The binder covers a largely hydrophobic surface on the target, formed by one helix, several neighboring strands and the loops at their edges. The target is a bacterial protein involved in methylthiolation of isopentenylated A37 derivatives in tRNA, possibly a single domain of it. All structures and outcomes here are computed by a structural model and remain unverified by experiment.

Target sequence: MEGTAMKVLLIKPPYTRLKGVGQAPYFPLGLGYVAAVLNQGGFNASIYHAETPHPGENTALTDADIGFDFRSRSYRRYRQSLQDSDHYIWREVVQTLRDFKPDVVGISVLSVEAASAFKLSCLTKDYSKRCVVVWGGGASELPAR

The 76-residue starting minibinder: DEFDEEEEEFLELLLSGGDPGEIDEFKMLVRILKALLEKAKEESSSGSSSETPESIRASFRRLAERMLERFEERRQ

Predicted complex (target, then binder):
């Protein structure tokens, strides 16, 4: 009504997108379920698909993208992007946080995405120390009991 | 301030009854709801929020009822 509902942003962290590898768009059904339930409860929940590239985004696959060299270069690109806060994908993440202004961020994390999810968590705390970050998925058990 | 006994019992039932793929979503949802309750308690103390712990609990109970309906559908 007139008050501002608390806002939840559910994020699929970038991983393949940071590698520069093309990937077909997909909808994360688990996050869709969580968002739907939260919205039915009167919260403002949205999903940010940081893993899905925009149309026309250059994945720059080279003519040498065959076999071991392609995988080594893609993984090196991923590792470099994790340390480059000026990378356009991380700038997109920061702008999304600033535009949506979430009170809670939920990150869907697979084990291979843990480093990306960690950087995303740090960027979220840089956006707001009061914003609570929650992990879900396979990597959500770190640290386990 | 926290989930009451009935709410905690419901959460335990959902976590014990869901299949592995749905358990992760339920855990995430539970973590998000707890975070929202904590933030509502902080803002209620300062008097700066339109959402209260009571309104969050009411929303949780409505969600719990809907999730129980989905759980019953799965068992059929």

The binder's second helix lies across the target's strands and helix, its third helix runs along the target's helix, and the loop between them meets the target's N-terminal segment. Each variant is built on and compared with the baseline, the best design up to that point. Changes are always to the binder, and target residues are labeled as such.

Per the model, changing Glu25 to Met and Ile32 to Pro moves binding sharply downward. In the starting design's second helix, Glu25 rests against target Gly30 and Ile32 against target Val8 and Leu38. The variant has no reliable bound structure. Proline lacks a backbone NH and plausibly disrupts the helix, although the changes are not tested separately.

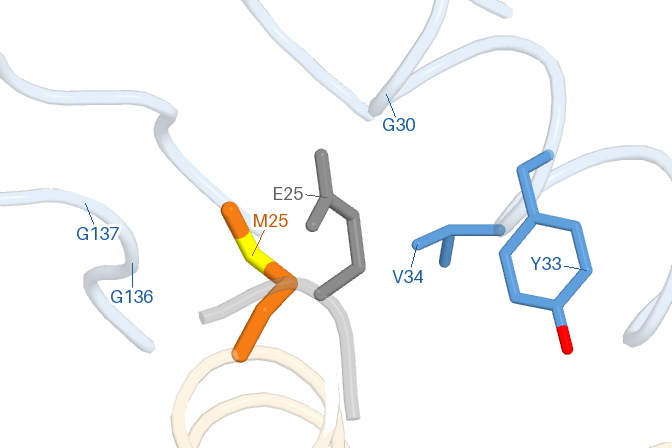
Glu25 to Met, overlaid on the baseline pose near target Gly30, Tyr33 and Val34, with the old side chain gray, the new one orange and target residues blue. Here and below, any dashes link polar atoms that lie close in one sampled model; the text counts only contacts that most of the models share.

After Ala35 to Leu and Glu51 to Phe, the binder is predicted to bind more loosely. Ala35, in the second helix, fits against target Val104 and Val132, while Glu51, in the loop, touches target Ala5 and Met6. The variant cannot be placed with confidence. Both new side chains are larger, so crowding at either site is possible.

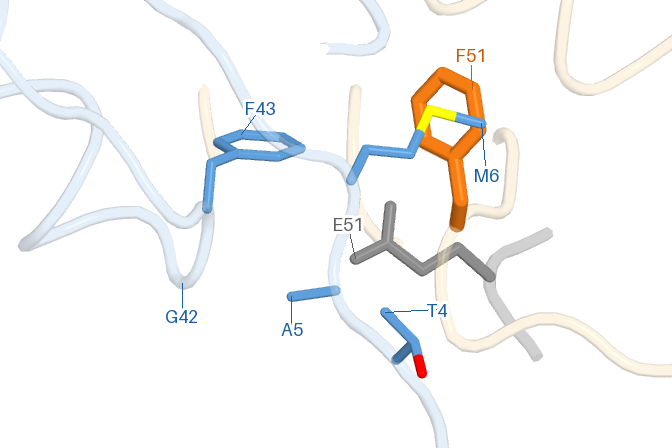
Glu51 to Phe, overlaid on the baseline pose near target Thr4, Ala5, Met6 and Phe43.

Binding after Glu51 to Ala is predicted to be about the same, and the baseline stays. Alanine keeps the contact with target Met6 but loses target Ala5, and binder Ser50 gains a hydrogen bond to the backbone of target Thr4. The carboxylate appears dispensable here.

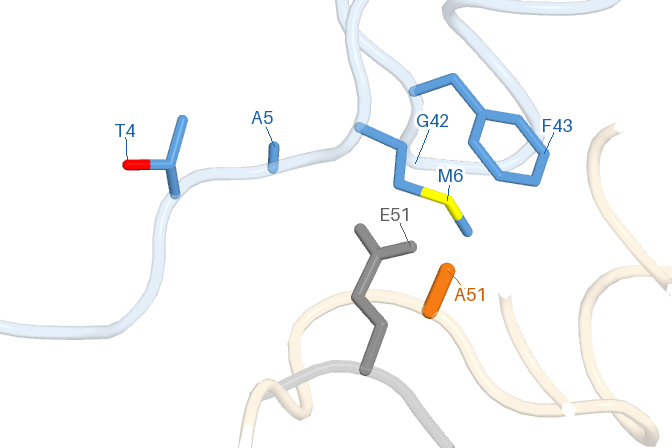
Glu51 to Ala, with target Thr4, Ala5 and Met6.

Binding by the variant with Ala35 to Met and Arg66 to Thr is predicted to trail the baseline. Its pose is uncertain. Methionine may be too large for the space beside target Val104 and Val132, and threonine is probably too short to reproduce the hydrogen bond from Arg66, in the third helix, to target Gln40.

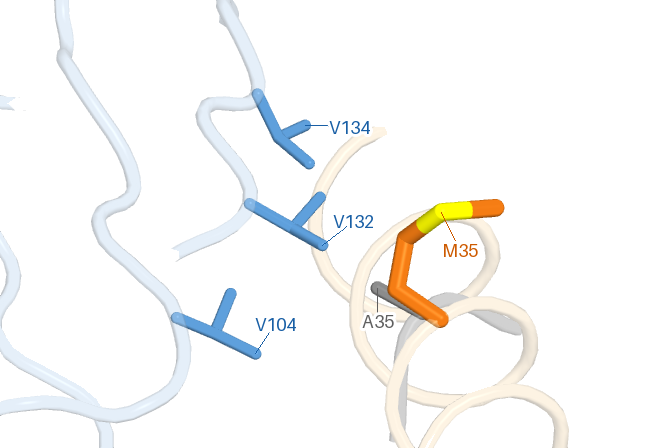
Ala35 to Met, with target Val104, Val132 and Val134.

For Glu42 to Leu and Glu43 to Asp, the prediction is improved binding, and both changes enter the baseline. These positions lie late in the second helix. Glu42 has no stable target contact, whereas Leu42 hydrogen-bonds through its backbone to target Arg130. Asp43, like Glu43, sits near the negative target Asp103, but it adds a salt bridge to target Arg130. Binder Lys39 loses its bond to that arginine's backbone. Better pairing with the arginine may explain the gain, though neither change is isolated.

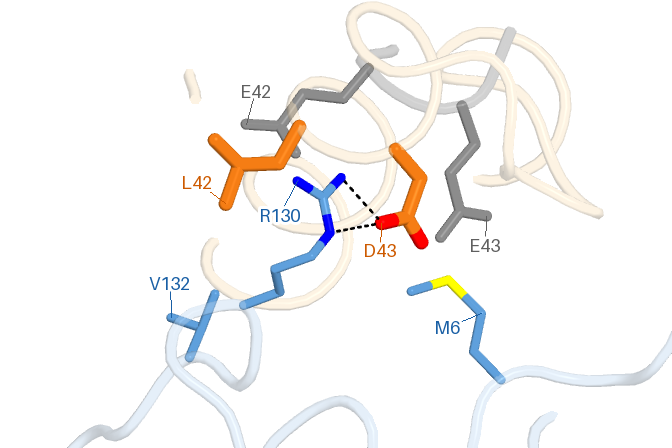
Glu42 to Leu and Glu43 to Asp, with target Met6, Arg130 and Val132.

Ile32 to Phe with Leu33 to Ile is predicted to weaken binding greatly. In the new baseline, Ile32 nestles among target Val8, Leu10, Leu38 and Val134, and Leu33 touches target Phe43. No dependable pose emerges. An aromatic ring may overfill this aliphatic pocket, and branching near the backbone at position 33 could also disturb packing.

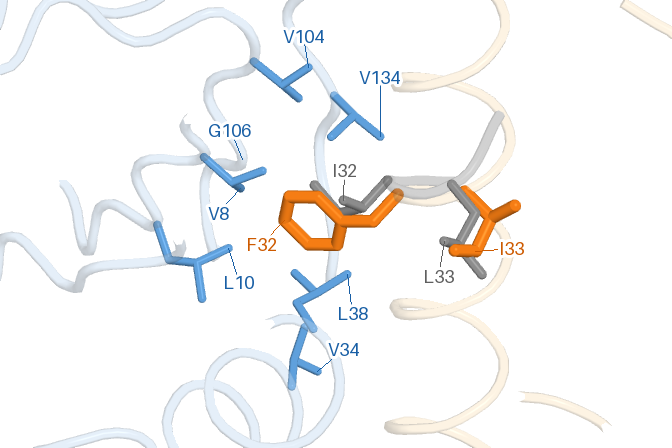
Ile32 to Phe and Leu33 to Ile, with target Val8, Leu10, Leu38 and Val134.

In the model, Phe26 to Met and Glu51 to Asp move binding neither up nor down, so neither is kept. Met26, in the second helix, contacts target Tyr33 as the phenylalanine does. Asp51 preserves both packing and a backbone hydrogen bond with target Met6, and also touches target Ala5. Both substitutes seem to fill the old roles.

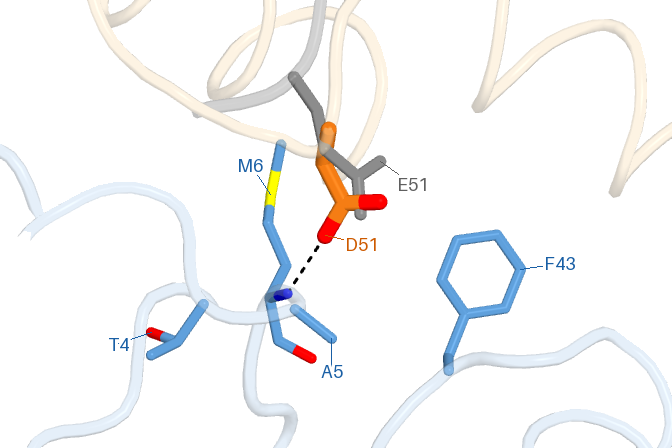
Glu51 to Asp, with target Thr4, Ala5 and Met6.

After Leu36 to Arg and Lys39 to Trp, the binder is expected to bind far more loosely. In the second helix, Leu36 contacts target Met6, Val8, Phe43 and Val104, and Lys39 forms a salt bridge with target Asp103. The variant's placement is unresolved. Arginine would bring charge into a nonpolar patch, and tryptophan cannot form the salt bridge; either could be costly.

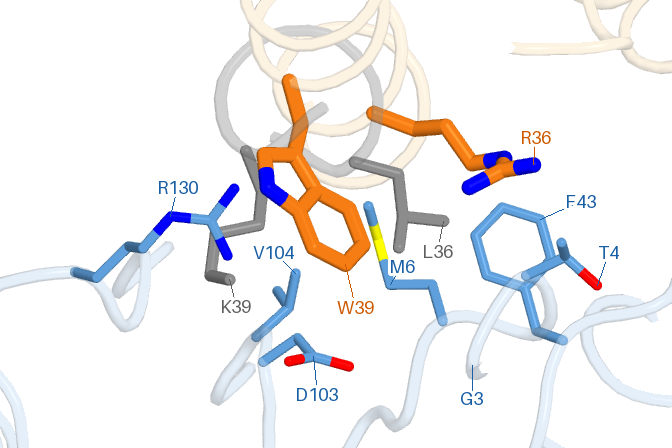
Leu36 to Arg and Lys39 to Trp, with target Met6, Phe43, Asp103 and Val104.

Binding after Lys39 to Ile and Glu51 to Asp is expected to be weaker. Ile39 still touches target Met6 and Asp103 and reaches target Val132, but the salt bridge is gone. Asp51 keeps its hold on target Met6. Since Asp51 appears in an earlier neutral variant, the lost charge pair is the likelier cause, despite relief of the repulsion between Lys39 and target Arg130.

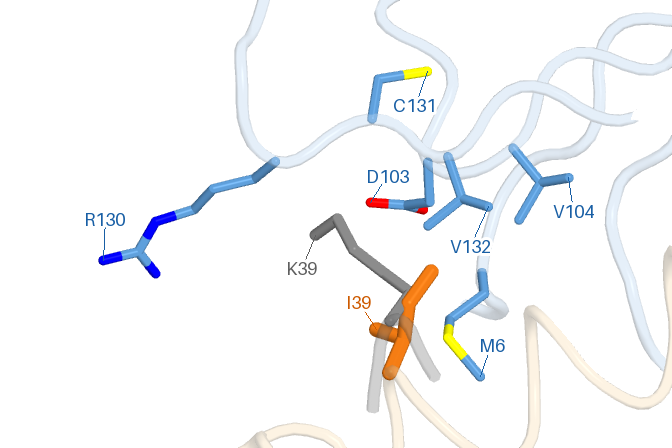
Lys39 to Ile, with target Met6, Asp103, Arg130 and Val132.

Binding by the variant with Ile32 to Thr and Glu51 to Asp is predicted to fall far short of the baseline. The model finds no convincing arrangement. Given the earlier tolerance of Asp51, suspicion falls on threonine, which would underfill the pocket around target Val8, Leu10 and Leu38 and place a hydroxyl among hydrocarbons.

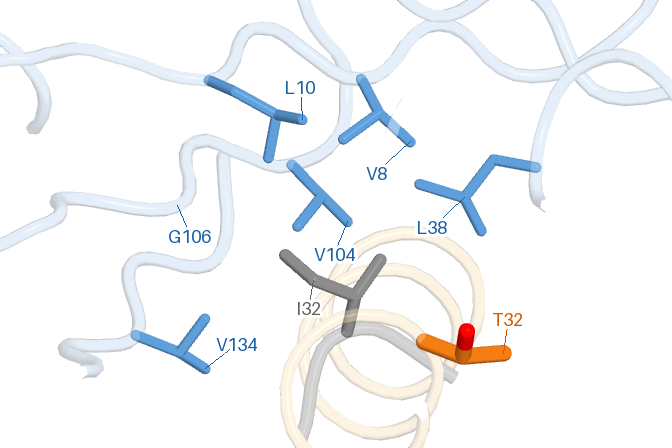
Ile32 to Thr, overlaid on the baseline pose near target Val8, Leu10, Leu38 and Val134.

For Asp24 to Arg, the prediction is greatly improved binding, and the change joins the baseline. Neither residue, early in the second helix, contacts the target consistently. Binder Leu29, Phe60 and Leu63 gain packing against target Val34, Phe43 and Gln40, respectively, while binder Arg31 loses hydrogen bonds to target Trp135 and Ser140. These shifts do not clearly explain the gain. Reversing a charge in an acidic stretch of the binder may act indirectly.

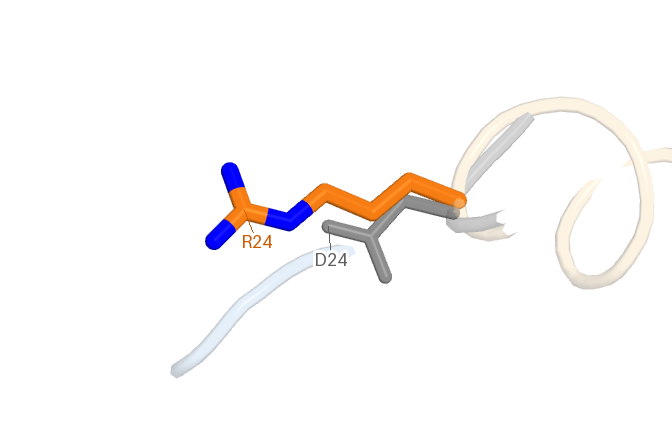
Asp24 to Arg, with no target residue near enough to draw.

Pro20 to Arg with Met28 to Phe is predicted to weaken binding. Position 20, at the start of the second helix, stays clear of the target. Met28 lies on target Val34, Gly106 and Gly136. Phe28 leaves the valine and spreads onto target Leu10, Leu31, Ile107, Ser108 and Trp135, while binder Glu25 and Leu29 also lose target Val34. The ring may displace its neighbors despite its broader contact.

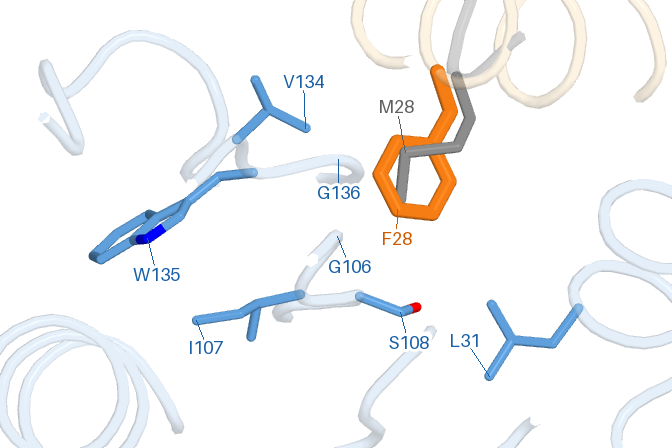
Met28 to Phe, with target Leu31, Gly106, Ile107, Ser108, Trp135 and Gly136.

Per the model, Glu8 to Arg and Met28 to Phe send binding steeply downward. Position 8, in the first helix, makes no lasting target contact with either side chain. Phe28 touches target Gly106, Trp135 and Gly136 and again misses target Val34. The recurrence suggests a poor fit for the ring, but the contacts do not explain the larger loss.

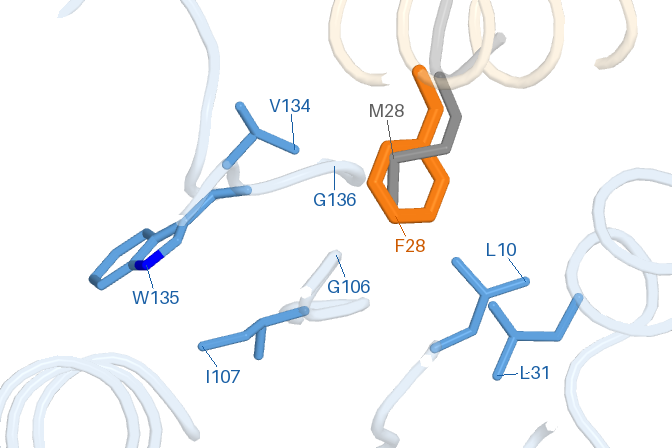
Met28 to Phe, with target Gly106, Trp135 and Gly136.

After Asp1 to Thr and Arg70 to Ile, the binder is predicted to bind more tightly, and both changes are carried forward. The N-terminal residue remains off the interface. In the third helix, position 70 trades a hydrogen bond with target Gln40 for packing against target Tyr33, whose ring suits a nonpolar partner. Binder Arg31 regains its hydrogen bonds, while binder Glu25 and Phe26 leave the tyrosine. Ile70 is the more direct explanation, but Thr1 may contribute.

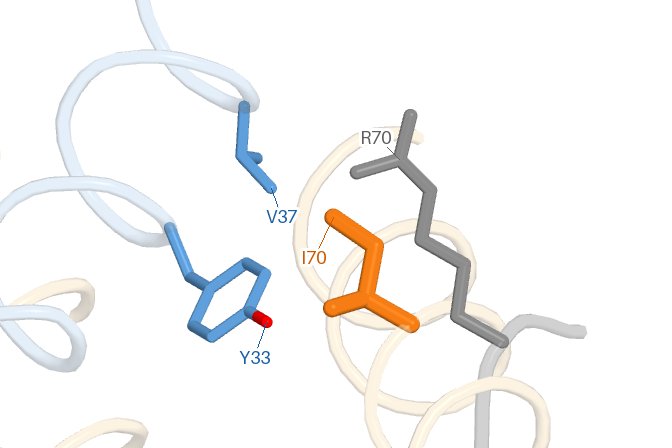
Arg70 to Ile, with the old binder overlaid on the new pose beside target Tyr33 and Val37.

Binding after Pro20 to Arg and Glu25 to Asn is predicted to be much weaker. Position 20 again makes no stable contact. Asn25 touches target Tyr33 instead of target Gly30, and binder Ile70 loses the tyrosine. This rearrangement may matter, as may the loss of a proline suited to starting a helix.

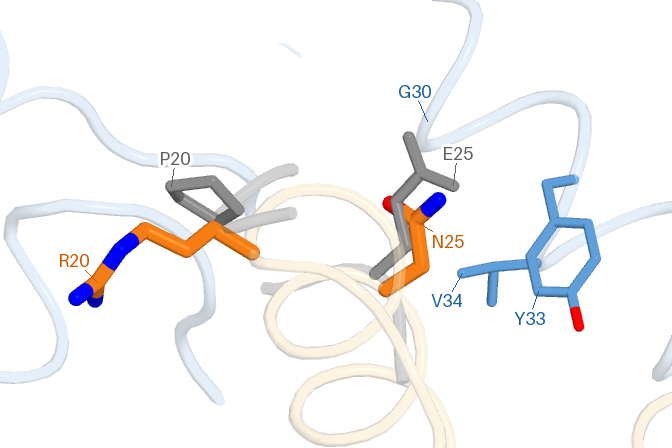
Pro20 to Arg and Glu25 to Asn, with target Gly30, Tyr33 and Val34.

Binding by the Ile23 to Ala variant is predicted to trail the baseline by a wide margin. Neither side chain, early in the second helix, engages the target steadily, yet binder Leu29 loses target Val34 and binder Ser50 loses target Thr4. Direct contacts offer no explanation; the isoleucine may support the binder's own fold.

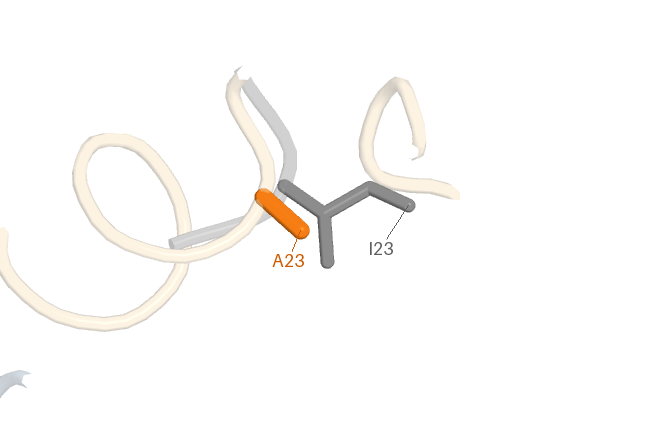
Ile23 to Ala, with no target residue within drawing range.

For Pro20 to Arg and Leu63 to Met, the prediction is severely weakened binding. Arg20 stays off the target. In the third helix, Met63 keeps the leucine's contacts with target Val37 and Gly41 and adds target Leu38 and Phe43, but binder Met28 and Ile32 lose some packing. The longer side chain may shift the helices, although Arg20, present only in variants predicted to bind worse, could be responsible.

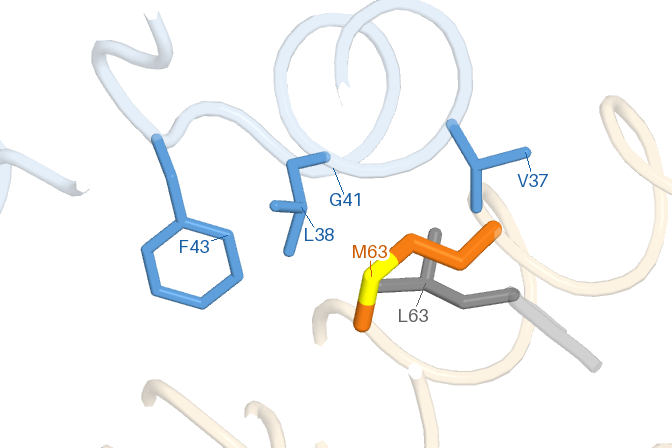
Leu63 to Met, with target Val37, Leu38, Gly41 and Phe43.

Leu29 to Thr is predicted to weaken binding drastically. From the second helix, Leu29 presses against target Val34, Val37 and Leu38, which threonine only grazes. Binder Arg66 also loses its hydrogen bond to target Gln40. The shorter, polar side chain probably leaves this hydrophobic helix face poorly covered.

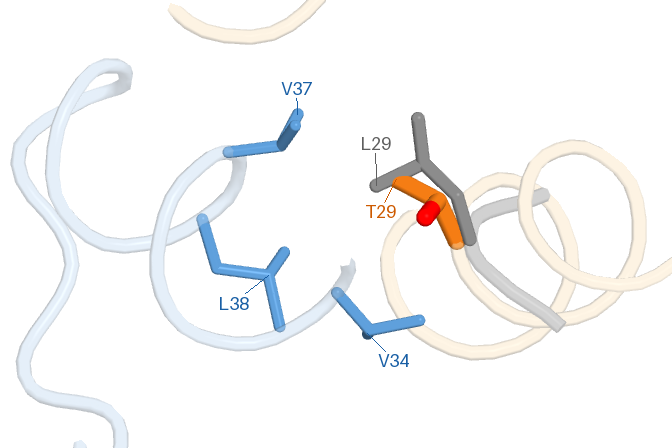
Leu29 to Thr, with target Val34, Val37 and Leu38.

According to the model, Arg66 to Ala and Met67 to Tyr move binding far downward. In the third helix, Arg66 lies along target Val37 and hydrogen-bonds to target Gln40, while Met67 contacts target Tyr33, Val34 and Val37. Ala66 scarcely reaches the glutamine, and Tyr67 merely brushes target Tyr33. Both positions lose contact, so both may contribute.

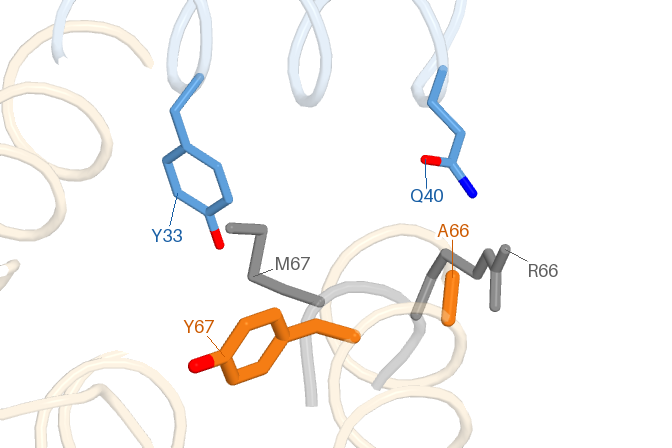
Arg66 to Ala and Met67 to Tyr, with the old binder overlaid on the new pose beside target Tyr33 and Gln40.

The best design overall carries Asp1 to Thr, Asp24 to Arg, Glu42 to Leu, Glu43 to Asp and Arg70 to Ile. It is predicted to bind far better than the starting design, with a confidently modeled interface.

Final sequence: TEFDEEEEEFLELLLSGGDPGEIREFKMLVRILKALLEKAKLDSSSGSSSETPESIRASFRRLAERMLEIFEERRQ

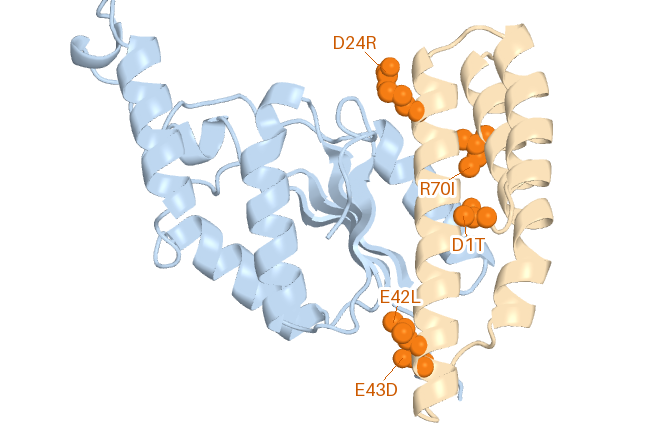
The final complex, with the target pale blue, the binder pale orange and side chains that differ from the start as orange spheres.

The predictions favor a closely fitted, nonaromatic hydrophobic core. Binder Leu29 covers the target's helix at Val34, Val37 and Leu38, and binder Ile32 and Leu36 fill the adjoining surface around target Val8, Leu10 and Phe43. Flexible Met28 lies near target Gly136, and small Ala35 sits against target Val104 and Val132. From the third helix, binder Leu63, Met67 and Ile70 extend the nonpolar cover over target Val37 and Tyr33.

At the rim, the predictions favor complementary polar groups: binder Lys39 with target Asp103, binder Asp43 and the Leu42 backbone with target Arg130, and binder Arg66 with target Gln40. Position 51 tolerates alanine and apparently aspartate. Away from direct contact, arginine is preferred at position 24 and isoleucine at position 23. The model disfavors threonine at position 29 and alanine at 23. With less certainty, because those changes come in pairs, it also disfavors added bulk at 28, 32, 35 or 67, proline or polar residues in the core, and loss of Pro20, Lys39 or Arg66.